# Nanobody variants against ferredoxin

Target, ferredoxin: MRLSMEEKQALYDYACPNHCNTVTRLKWVTALTVDPERKHRMLALARKIDTEEMEQCYPCFYRCLRSEMERYQQAKQYLHLVEAGTDYEEDMYDEAV

Starting nanobody (VHH), numbered sequentially along the chain: QWQLVESGGGLVQAGGSLRLSCTASGFTISTYYMGWYRQTAGNEREWVAFITNKGKADYADSVKGRFTISRDNAKNTVYLQMNSLKPEDTAVYYCAAIDVSEDDYAAFEDIYWGQGTPVTVSS

The two are predicted to dock like this:
Amino acid sequence: MRLSMEEKQALYDYACPNHCNTVTRLKWVTALTVDPERKHRMLALARKIDTEEMEQCYPCFYRCLRSEMERYQQAKQYLHLVEAGTDYEEDMYDEAV
Amino acid sequence: QWQLVESGGGLVQAGGSLRLSCTASGFTISTYYMGWYRQTAGNEREWVAFITNKGKADYADSVKGRFTISRDNAKNTVYLQMNSLKPEDTAVYYCAAIDVSEDDYAAFEDIYWGQGTPVTVSS
């Protein structure tokens, strides 16, 4: 199964250890989504998760997804700190105006 | 016609409690999943809790342990008990009825909304 980063983030935000409950949560989020394009993408995600194949492998899938997203969040925070360390050059450029 | 009416909202201090009620008319809630969501001005609707037609409940992480959803099918009513309220719980709270049965993804886009009950939590 291929998941976009948007799909992985949605699962990180809403998924729980129980497959059936996760599917139900995704259906609620889909129903509550106002933007039609986001609603369609969320519905498509719910359909991807709501399969017998996913149910069979769900505990492993869930733990792997959470681990991946936790590593992603940690890497993103590190990159933010590096970028903050270069802000001085942008401020000096703006002040030269 | 089919209608959901929320009540029980108001002003409360942080740490306080409120109990919201949602009564349906024109249809029977017994076969529906019922839920609560909330919205602040200019923001997307945030799911808060649902309760299945068989009484199993689930909660958004932000409210788990503080909020309790329940249903009384004989009164055609769903409740949200909100304890340990925080200023970030300030929103208009809406009740919803939705059919989430196994093969009705098309019907899943049909959701019955209440008109909302405002809740304000002061610090």

All structures and binding effects described here are computed, not measured at the bench.

1. The replacement Y105E, in the binder's CDR3, is predicted to be deleterious relative to the starting design. It exchanges a large aromatic side chain for a flexible, negatively charged one. Neither the starting design nor this mutant can be placed reliably on the target, so there are no contacts to explain the difference. Tyr105 stays.

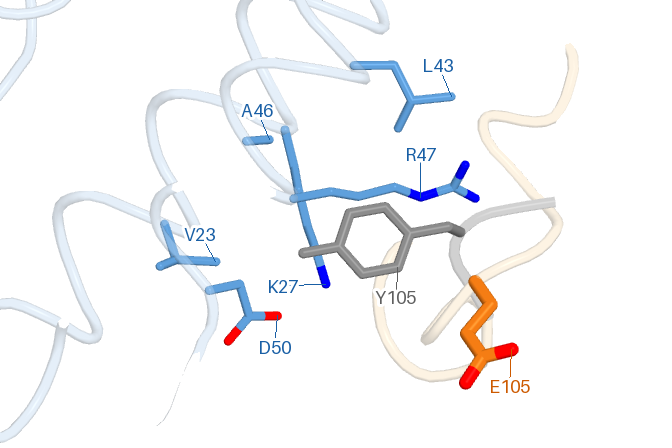
Y105E, with the old side chain in gray, the new one in orange, and target residues including Lys27, Leu43, Arg47 and Asp50 in blue. Dashes in these pictures mark polar contacts in a single prediction; some don't hold up in repeat predictions, and the text doesn't count them.

2. D58W, in CDR2 of the starting design, has a negative predicted effect. A small acidic side chain gives way to a bulky indole ring, changing both size and charge. The binding geometry is uncertain before and after, which leaves open which change matters. The starting design remains the best design so far.

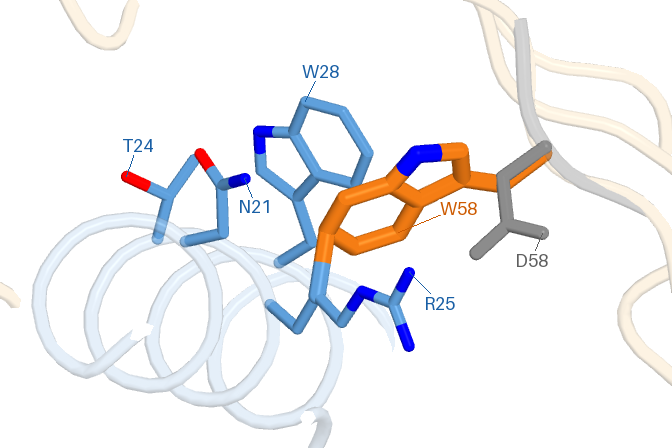
D58W near target Asn21, Thr24, Arg25 and Trp28, with the old binder superimposed on the new pose.

3. I98M, in CDR3, is predicted to be advantageous. The binder now takes up a well-defined position, with Met98 lying against target Lys27 and Trp28. Isoleucine branches close to the backbone, whereas methionine is unbranched and flexible, and it may adapt better to the tryptophan ring and the hydrocarbon stretch of the lysine. This mutant becomes the best design so far.

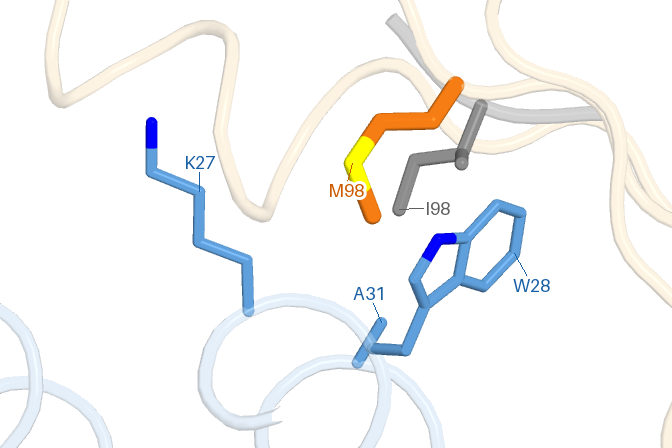
I98M alongside target Lys27, Trp28 and Ala31.

4. D58Y, made in CDR2 of the Met98 design, is predicted to be strongly damaging. In the best design so far, Asp58 rests against target Asn21 and forms a salt bridge with target Arg25. With tyrosine there, the binder has no dependable placement. Tyrosine is uncharged and much larger, so the loss of the charge pair is a likely cause, perhaps together with crowding.

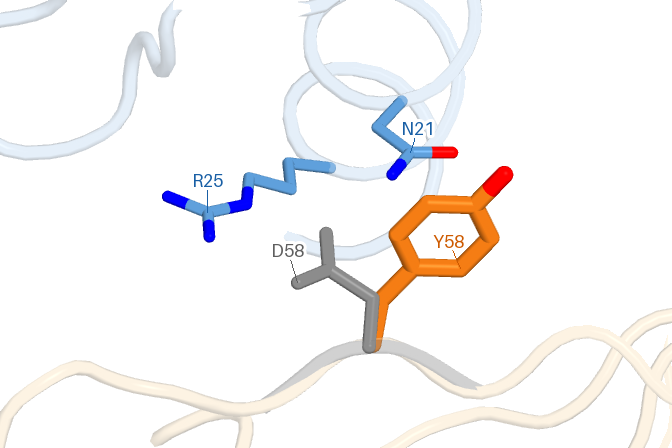
D58Y near target Asn21 and Arg25, with the mutant overlaid on the earlier design's pose.

5. F50G in CDR2 and I111L in CDR3 are together predicted to be deleterious. Binder Phe50 covers target Thr24 and Trp28, while glycine only grazes Trp28. Binder Ile111 meets target Ala31, while leucine makes no consistent contact. The salt bridge from binder Glu44 to target Arg38 also disappears. Reduced hydrophobic packing probably contributes, but the cost cannot be divided between the two replacements, and neither is kept.

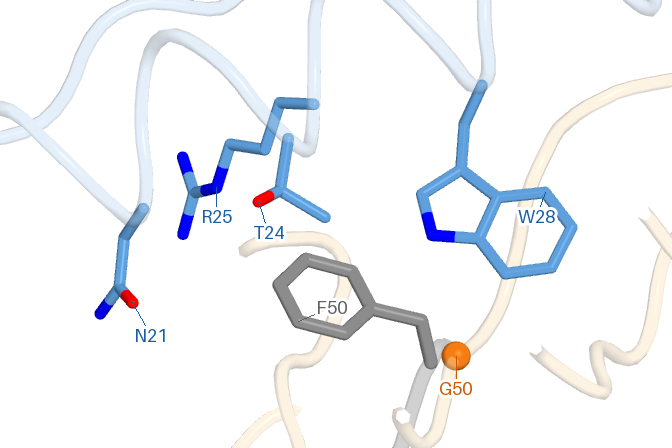
F50G with target Asn21, Thr24, Arg25 and Trp28.

6. For A96F, at the base of CDR3, the predicted effect is strongly negative. The methyl group of binder Ala96 sits against target Trp28, and the phenylalanine mutant cannot be positioned with any certainty. Aromatic rings often pack well together, but they need room to do so. Alanine already reaches the tryptophan, so an added ring probably competes for the space that the target side chain occupies.

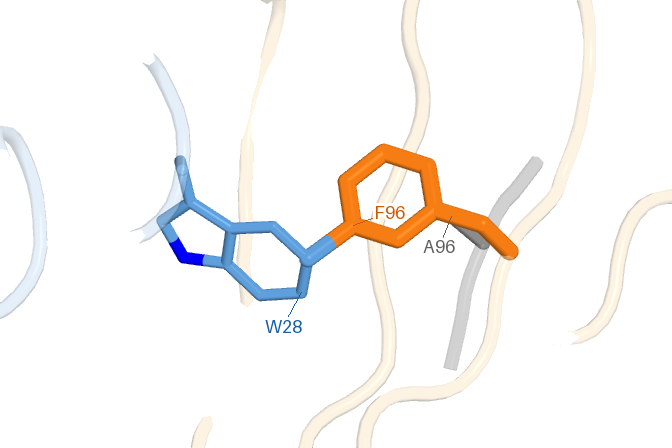
A96F next to target Trp28.

7. D58E, in CDR2, is predicted to be highly deleterious. Aspartate touches target Asn21 and pairs with target Arg25, but with glutamate the complex no longer has a clear arrangement. The replacement keeps the negative charge and adds just one methylene group. This suggests that charge alone is insufficient, and that the carboxylate has to sit at the distance from the backbone that aspartate provides.

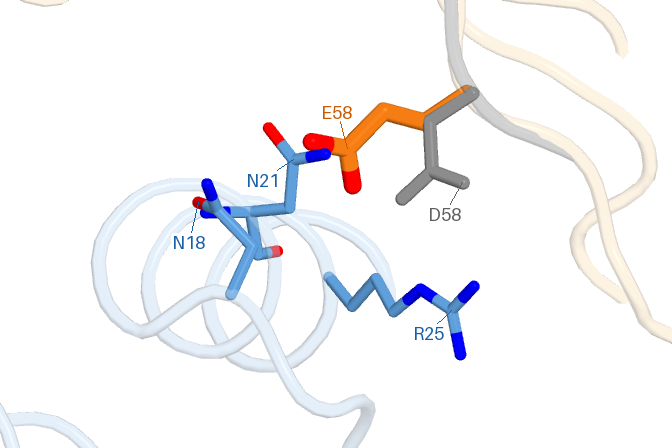
D58E near target Asn18, Asn21 and Arg25, with the mutant placed on the earlier design's pose.

8. F50P, in CDR2, is predicted to be damaging. It removes the ring that lies against target Thr24 and Trp28, and the mutant's position on the target is unresolved. Proline offers much less surface for packing. It also restricts the backbone and lacks an amide hydrogen, so it may disturb the strand leading into the CDR2 loop. Phe50 is retained.

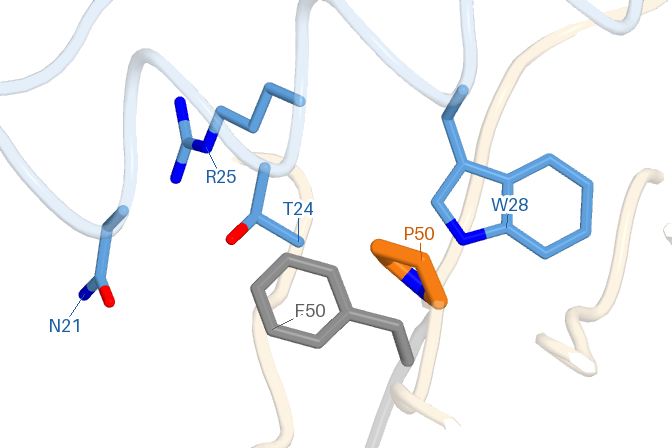
F50P beside target Asn21, Thr24, Arg25 and Trp28.

9. A57P, in CDR2, is predicted to be beneficial. Neither alanine nor proline makes lasting contact with the target here, so the contacts do not explain the gain. One possibility is that proline stiffens the backbone next to binder Asp58 and helps to hold it toward target Arg25. The mutant, carrying A57P and I98M, becomes the best design so far.

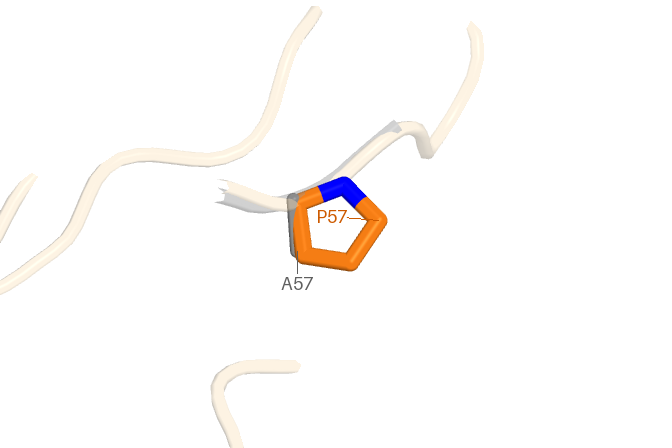
A57P, with no target residue near enough to be shown.

10. D58Q, beside the new Pro57 in CDR2, has a strongly negative predicted effect. Asp58 still contacts target Asn21 and bridges to target Arg25 in the best design so far, whereas the glutamine mutant lacks a trustworthy binding geometry. Glutamine can form hydrogen bonds, but it is neutral and longer than aspartate. Polarity alone appears to be a poor substitute for a short acid facing the arginine.

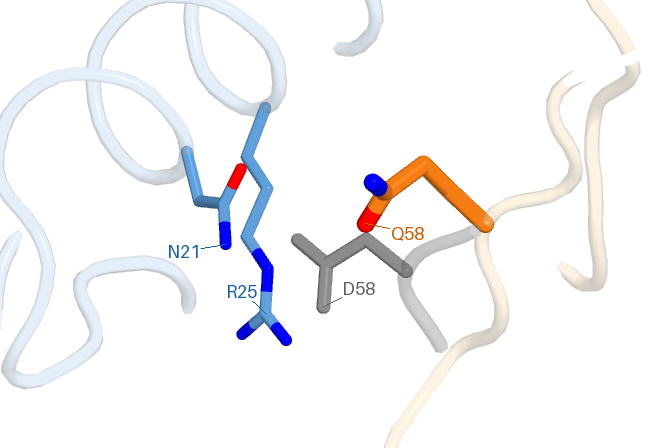
D58Q with target Asn21 and Arg25.

11. F50L, in CDR2, is predicted to be deleterious. Leucine touches the same target residues as phenylalanine, Thr24 and Trp28, but contacts change elsewhere. Binder Arg45 moves from target Leu32 to target Val34, and binder Asp58 loses its packing against target Asn21. The smaller, branched side chain may let the binder settle differently than the flat ring does, so keeping the same neighbors need not mean keeping the same fit.

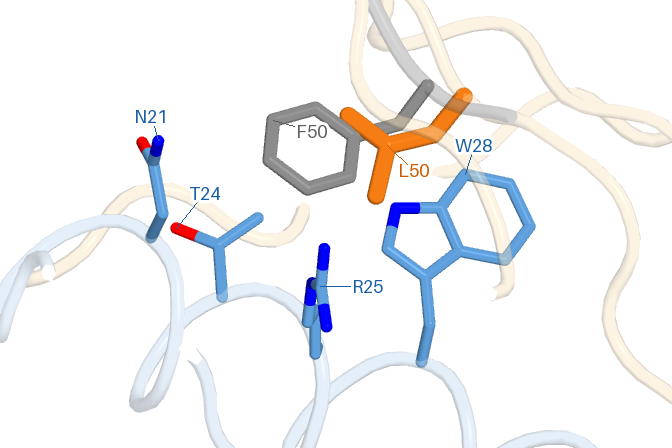
F50L among target Asn21, Thr24, Arg25 and Trp28.

12. The CDR2 double mutant F50M with D58P is predicted to be severely damaging. It gives up both the ring that meets target Thr24 and Trp28 and the carboxylate beside target Asn21 and Arg25, and no reliable complex emerges. Proline cannot form the salt bridge, and directly after binder Pro57 it may strain the backbone. Both positions are sensitive in earlier mutants, so either replacement could contribute.

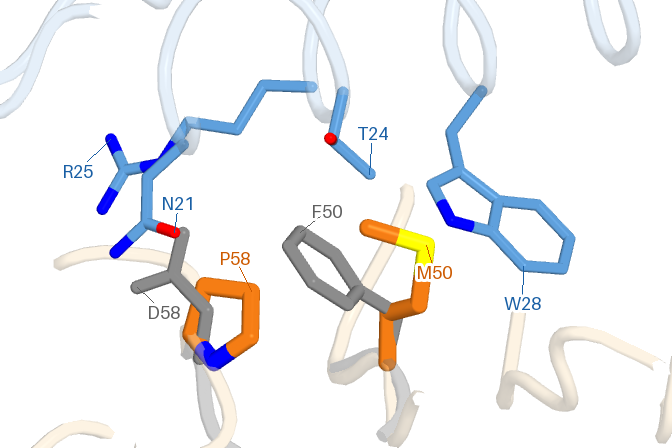
F50M and D58P near target Asn21, Thr24, Arg25 and Trp28, with the mutant overlaid on the earlier design's pose.

13. For Y33R in CDR1 combined with D58N in CDR2, the predicted effect is strongly negative. Beforehand, binder Tyr33 leans on target Thr24, and binder Asp58 engages target Asn21 and Arg25. Afterward, the binder's placement is uncertain. Asparagine keeps the size of aspartate without its charge, and arginine adds positive charge near a helix that already carries target Arg25 and Lys27. Poorer charge matching is plausible, although the two effects are not separated.

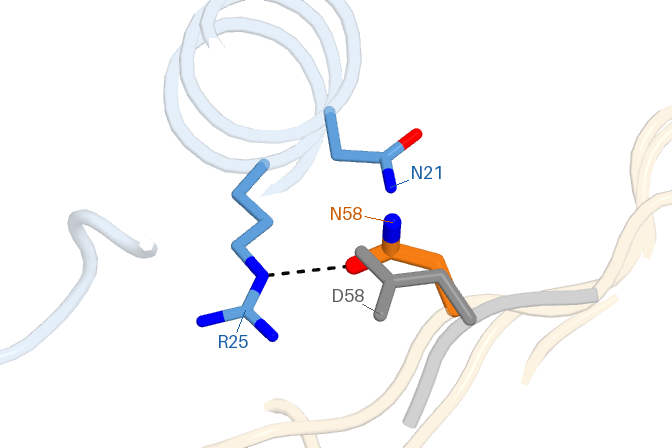
D58N beside target Asn21 and Arg25.

14. M98G, in CDR3, is predicted to be highly deleterious. Methionine spans target Lys27 and Trp28, and without that side chain the binder has no well-defined position. Glycine probably leaves a gap beside the tryptophan and may also loosen the loop. Taken with I98M, the result points to position 98 as an important anchor in the modelled interface.

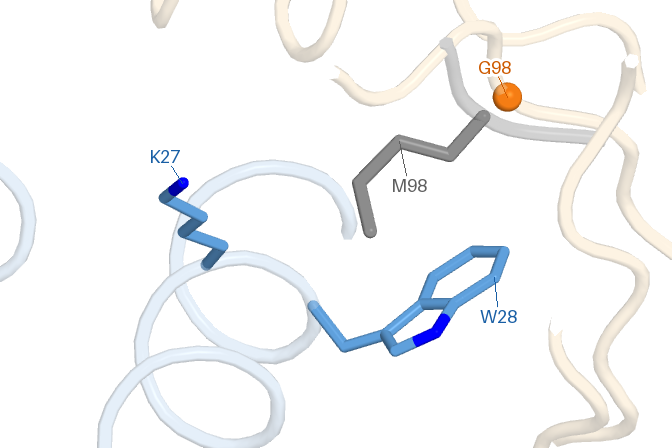
M98G with target Lys27 and Trp28.

15. Y33H in CDR1 and Y105F in CDR3 are together predicted to be strongly damaging. Binder Tyr33 sits against target Thr24, while histidine only brushes Thr24 and Trp28. Binder Tyr105 contacts target Lys27, Leu43, Ala46, Arg47 and Asp50, with a hydrogen bond to Asp50. Phenylalanine, which lacks the hydroxyl, keeps only Lys27. The lost hydrogen bond and the thinner packing at both sites may each matter, but neither replacement is tested alone.

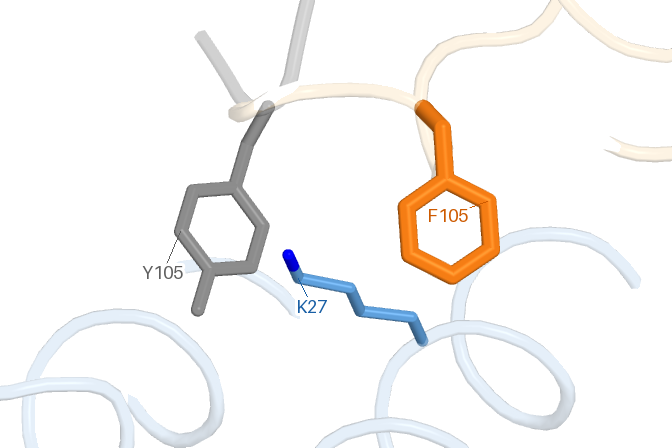
Y105F near target Lys27, with the old binder superimposed on the new pose.

16. Combining G35E in CDR1 with I111L in CDR3 has a large negative predicted effect. In the best design so far, Gly35 lies just within reach of target Trp28 and Ile111 rests on target Ala31. The mutant cannot be placed convincingly. Glutamate may force bulk and charge into a tight, nonpolar space around the tryptophan, although a contribution from I111L cannot be excluded.

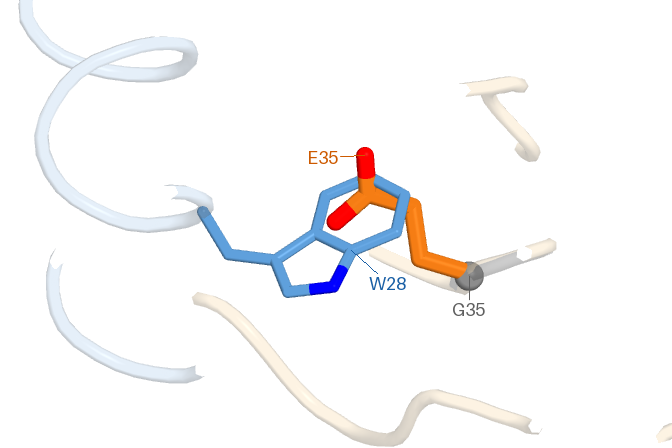
G35E near target Trp28, with the mutant placed on the earlier design's pose.

17. M98Y, in CDR3, is predicted to be deleterious. Tyrosine reaches target Lys27 and Trp28 just as methionine does, but binder Trp113, in the framework, loses contact with target Ala31. The rigid ring may hold the neighboring surfaces apart. The penalty is smaller than for glycine, as might be expected if tyrosine fills the site but fits it imperfectly. Met98 stays.

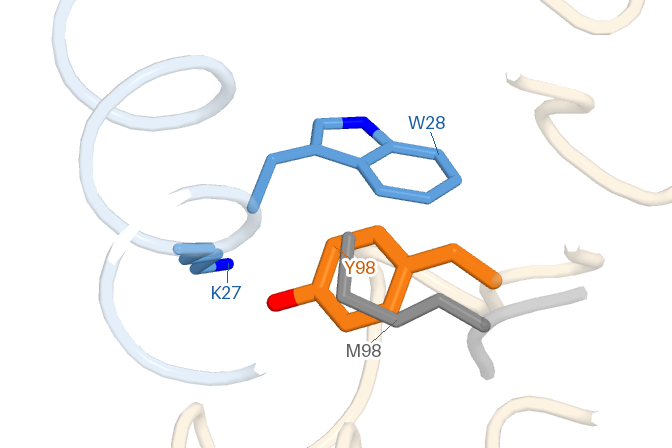
M98Y alongside target Lys27 and Trp28.

18. V100L and Y105R, both in CDR3, are together predicted to be strongly advantageous. Binder Val100 has no regular partner on the target, whereas the longer leucine reaches target Lys27. Binder Arg105 makes no persistent contact, giving up the tyrosine's packing against target Lys27, Leu43, Ala46, Arg47 and Asp50 and its hydrogen bond to Asp50. Binder Phe108 also takes over from binder Ile111 at target Ala31. The loop may be settling into a better overall fit, but neither replacement can be credited on its own. Both are kept.

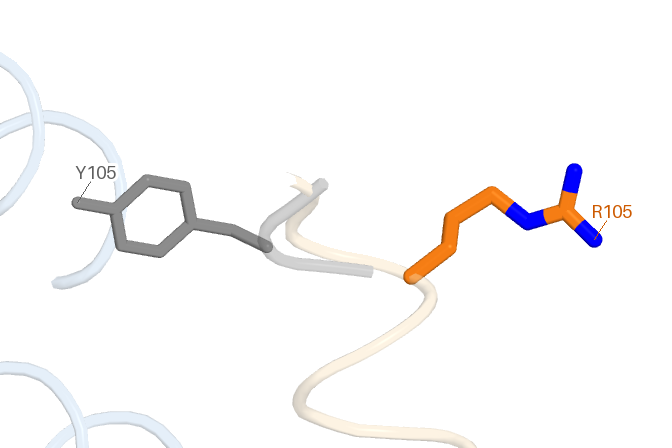
Y105R, with the old binder superimposed on the new pose and no target residue near enough to be shown.

The best design overall carries A57P, I98M, V100L and Y105R, a combination predicted to be strongly beneficial relative to the start: QWQLVESGGGLVQAGGSLRLSCTASGFTISTYYMGWYRQTAGNEREWVAFITNKGKPDYADSVKGRFTISRDNAKNTVYLQMNSLKPEDTAVYYCAAMDLSEDDRAAFEDIYWGQGTPVTVSS

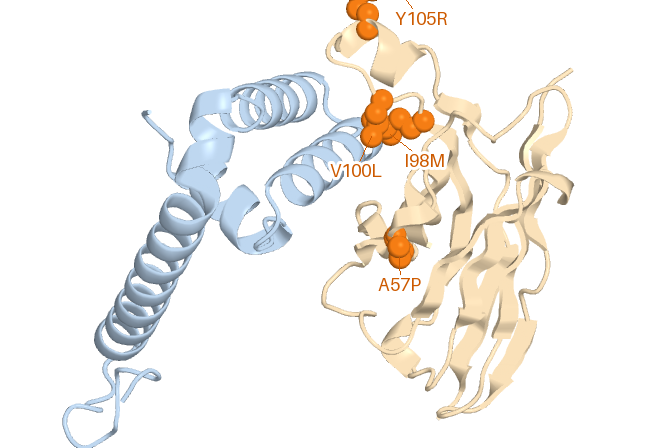
The whole final complex, with the target in pale blue, the binder in pale orange and the side chains that differ from the start as orange spheres.

The predictions favor a binder that fits a closely shaped hydrophobic surface around target Trp28 and its helical neighbors. In the final complex, which is modelled with confidence, binder Trp47, Phe50, Ala96 and Met98 surround that tryptophan. Among the side chains tried, the preferences are an aromatic ring at position 50, a small residue at 96 and flexible methionine at 98. Binder Tyr33 covers target Thr24, and the framework residues Tyr37, Arg45 and Trp113 meet target Leu32. In CDR3, nonpolar Leu100 reaches target Lys27, and Phe108 lies across target Thr30, Ala31 and Leu43.

Around this core, the favored design pairs acids with the target's arginines: binder Asp58 with Arg25, binder Glu44 with Arg38 and binder Asp104 with Arg47. The backbone of binder Tyr59 also forms a hydrogen bond to target Arg25. Of these acids only Asp58 is varied, and every alternative, even glutamate, is disfavored in the mutants tried. Binder Pro57 and Arg105 belong to the favored design without holding the target directly.

The predictions argue against changing the length or charge of Asp58, removing the ring at 50, enlarging Ala96, or putting glycine, isoleucine or tyrosine at 98. With less certainty, because the evidence comes from double mutants, they also favor keeping Tyr33 and avoiding a bulky, charged side chain in place of Gly35.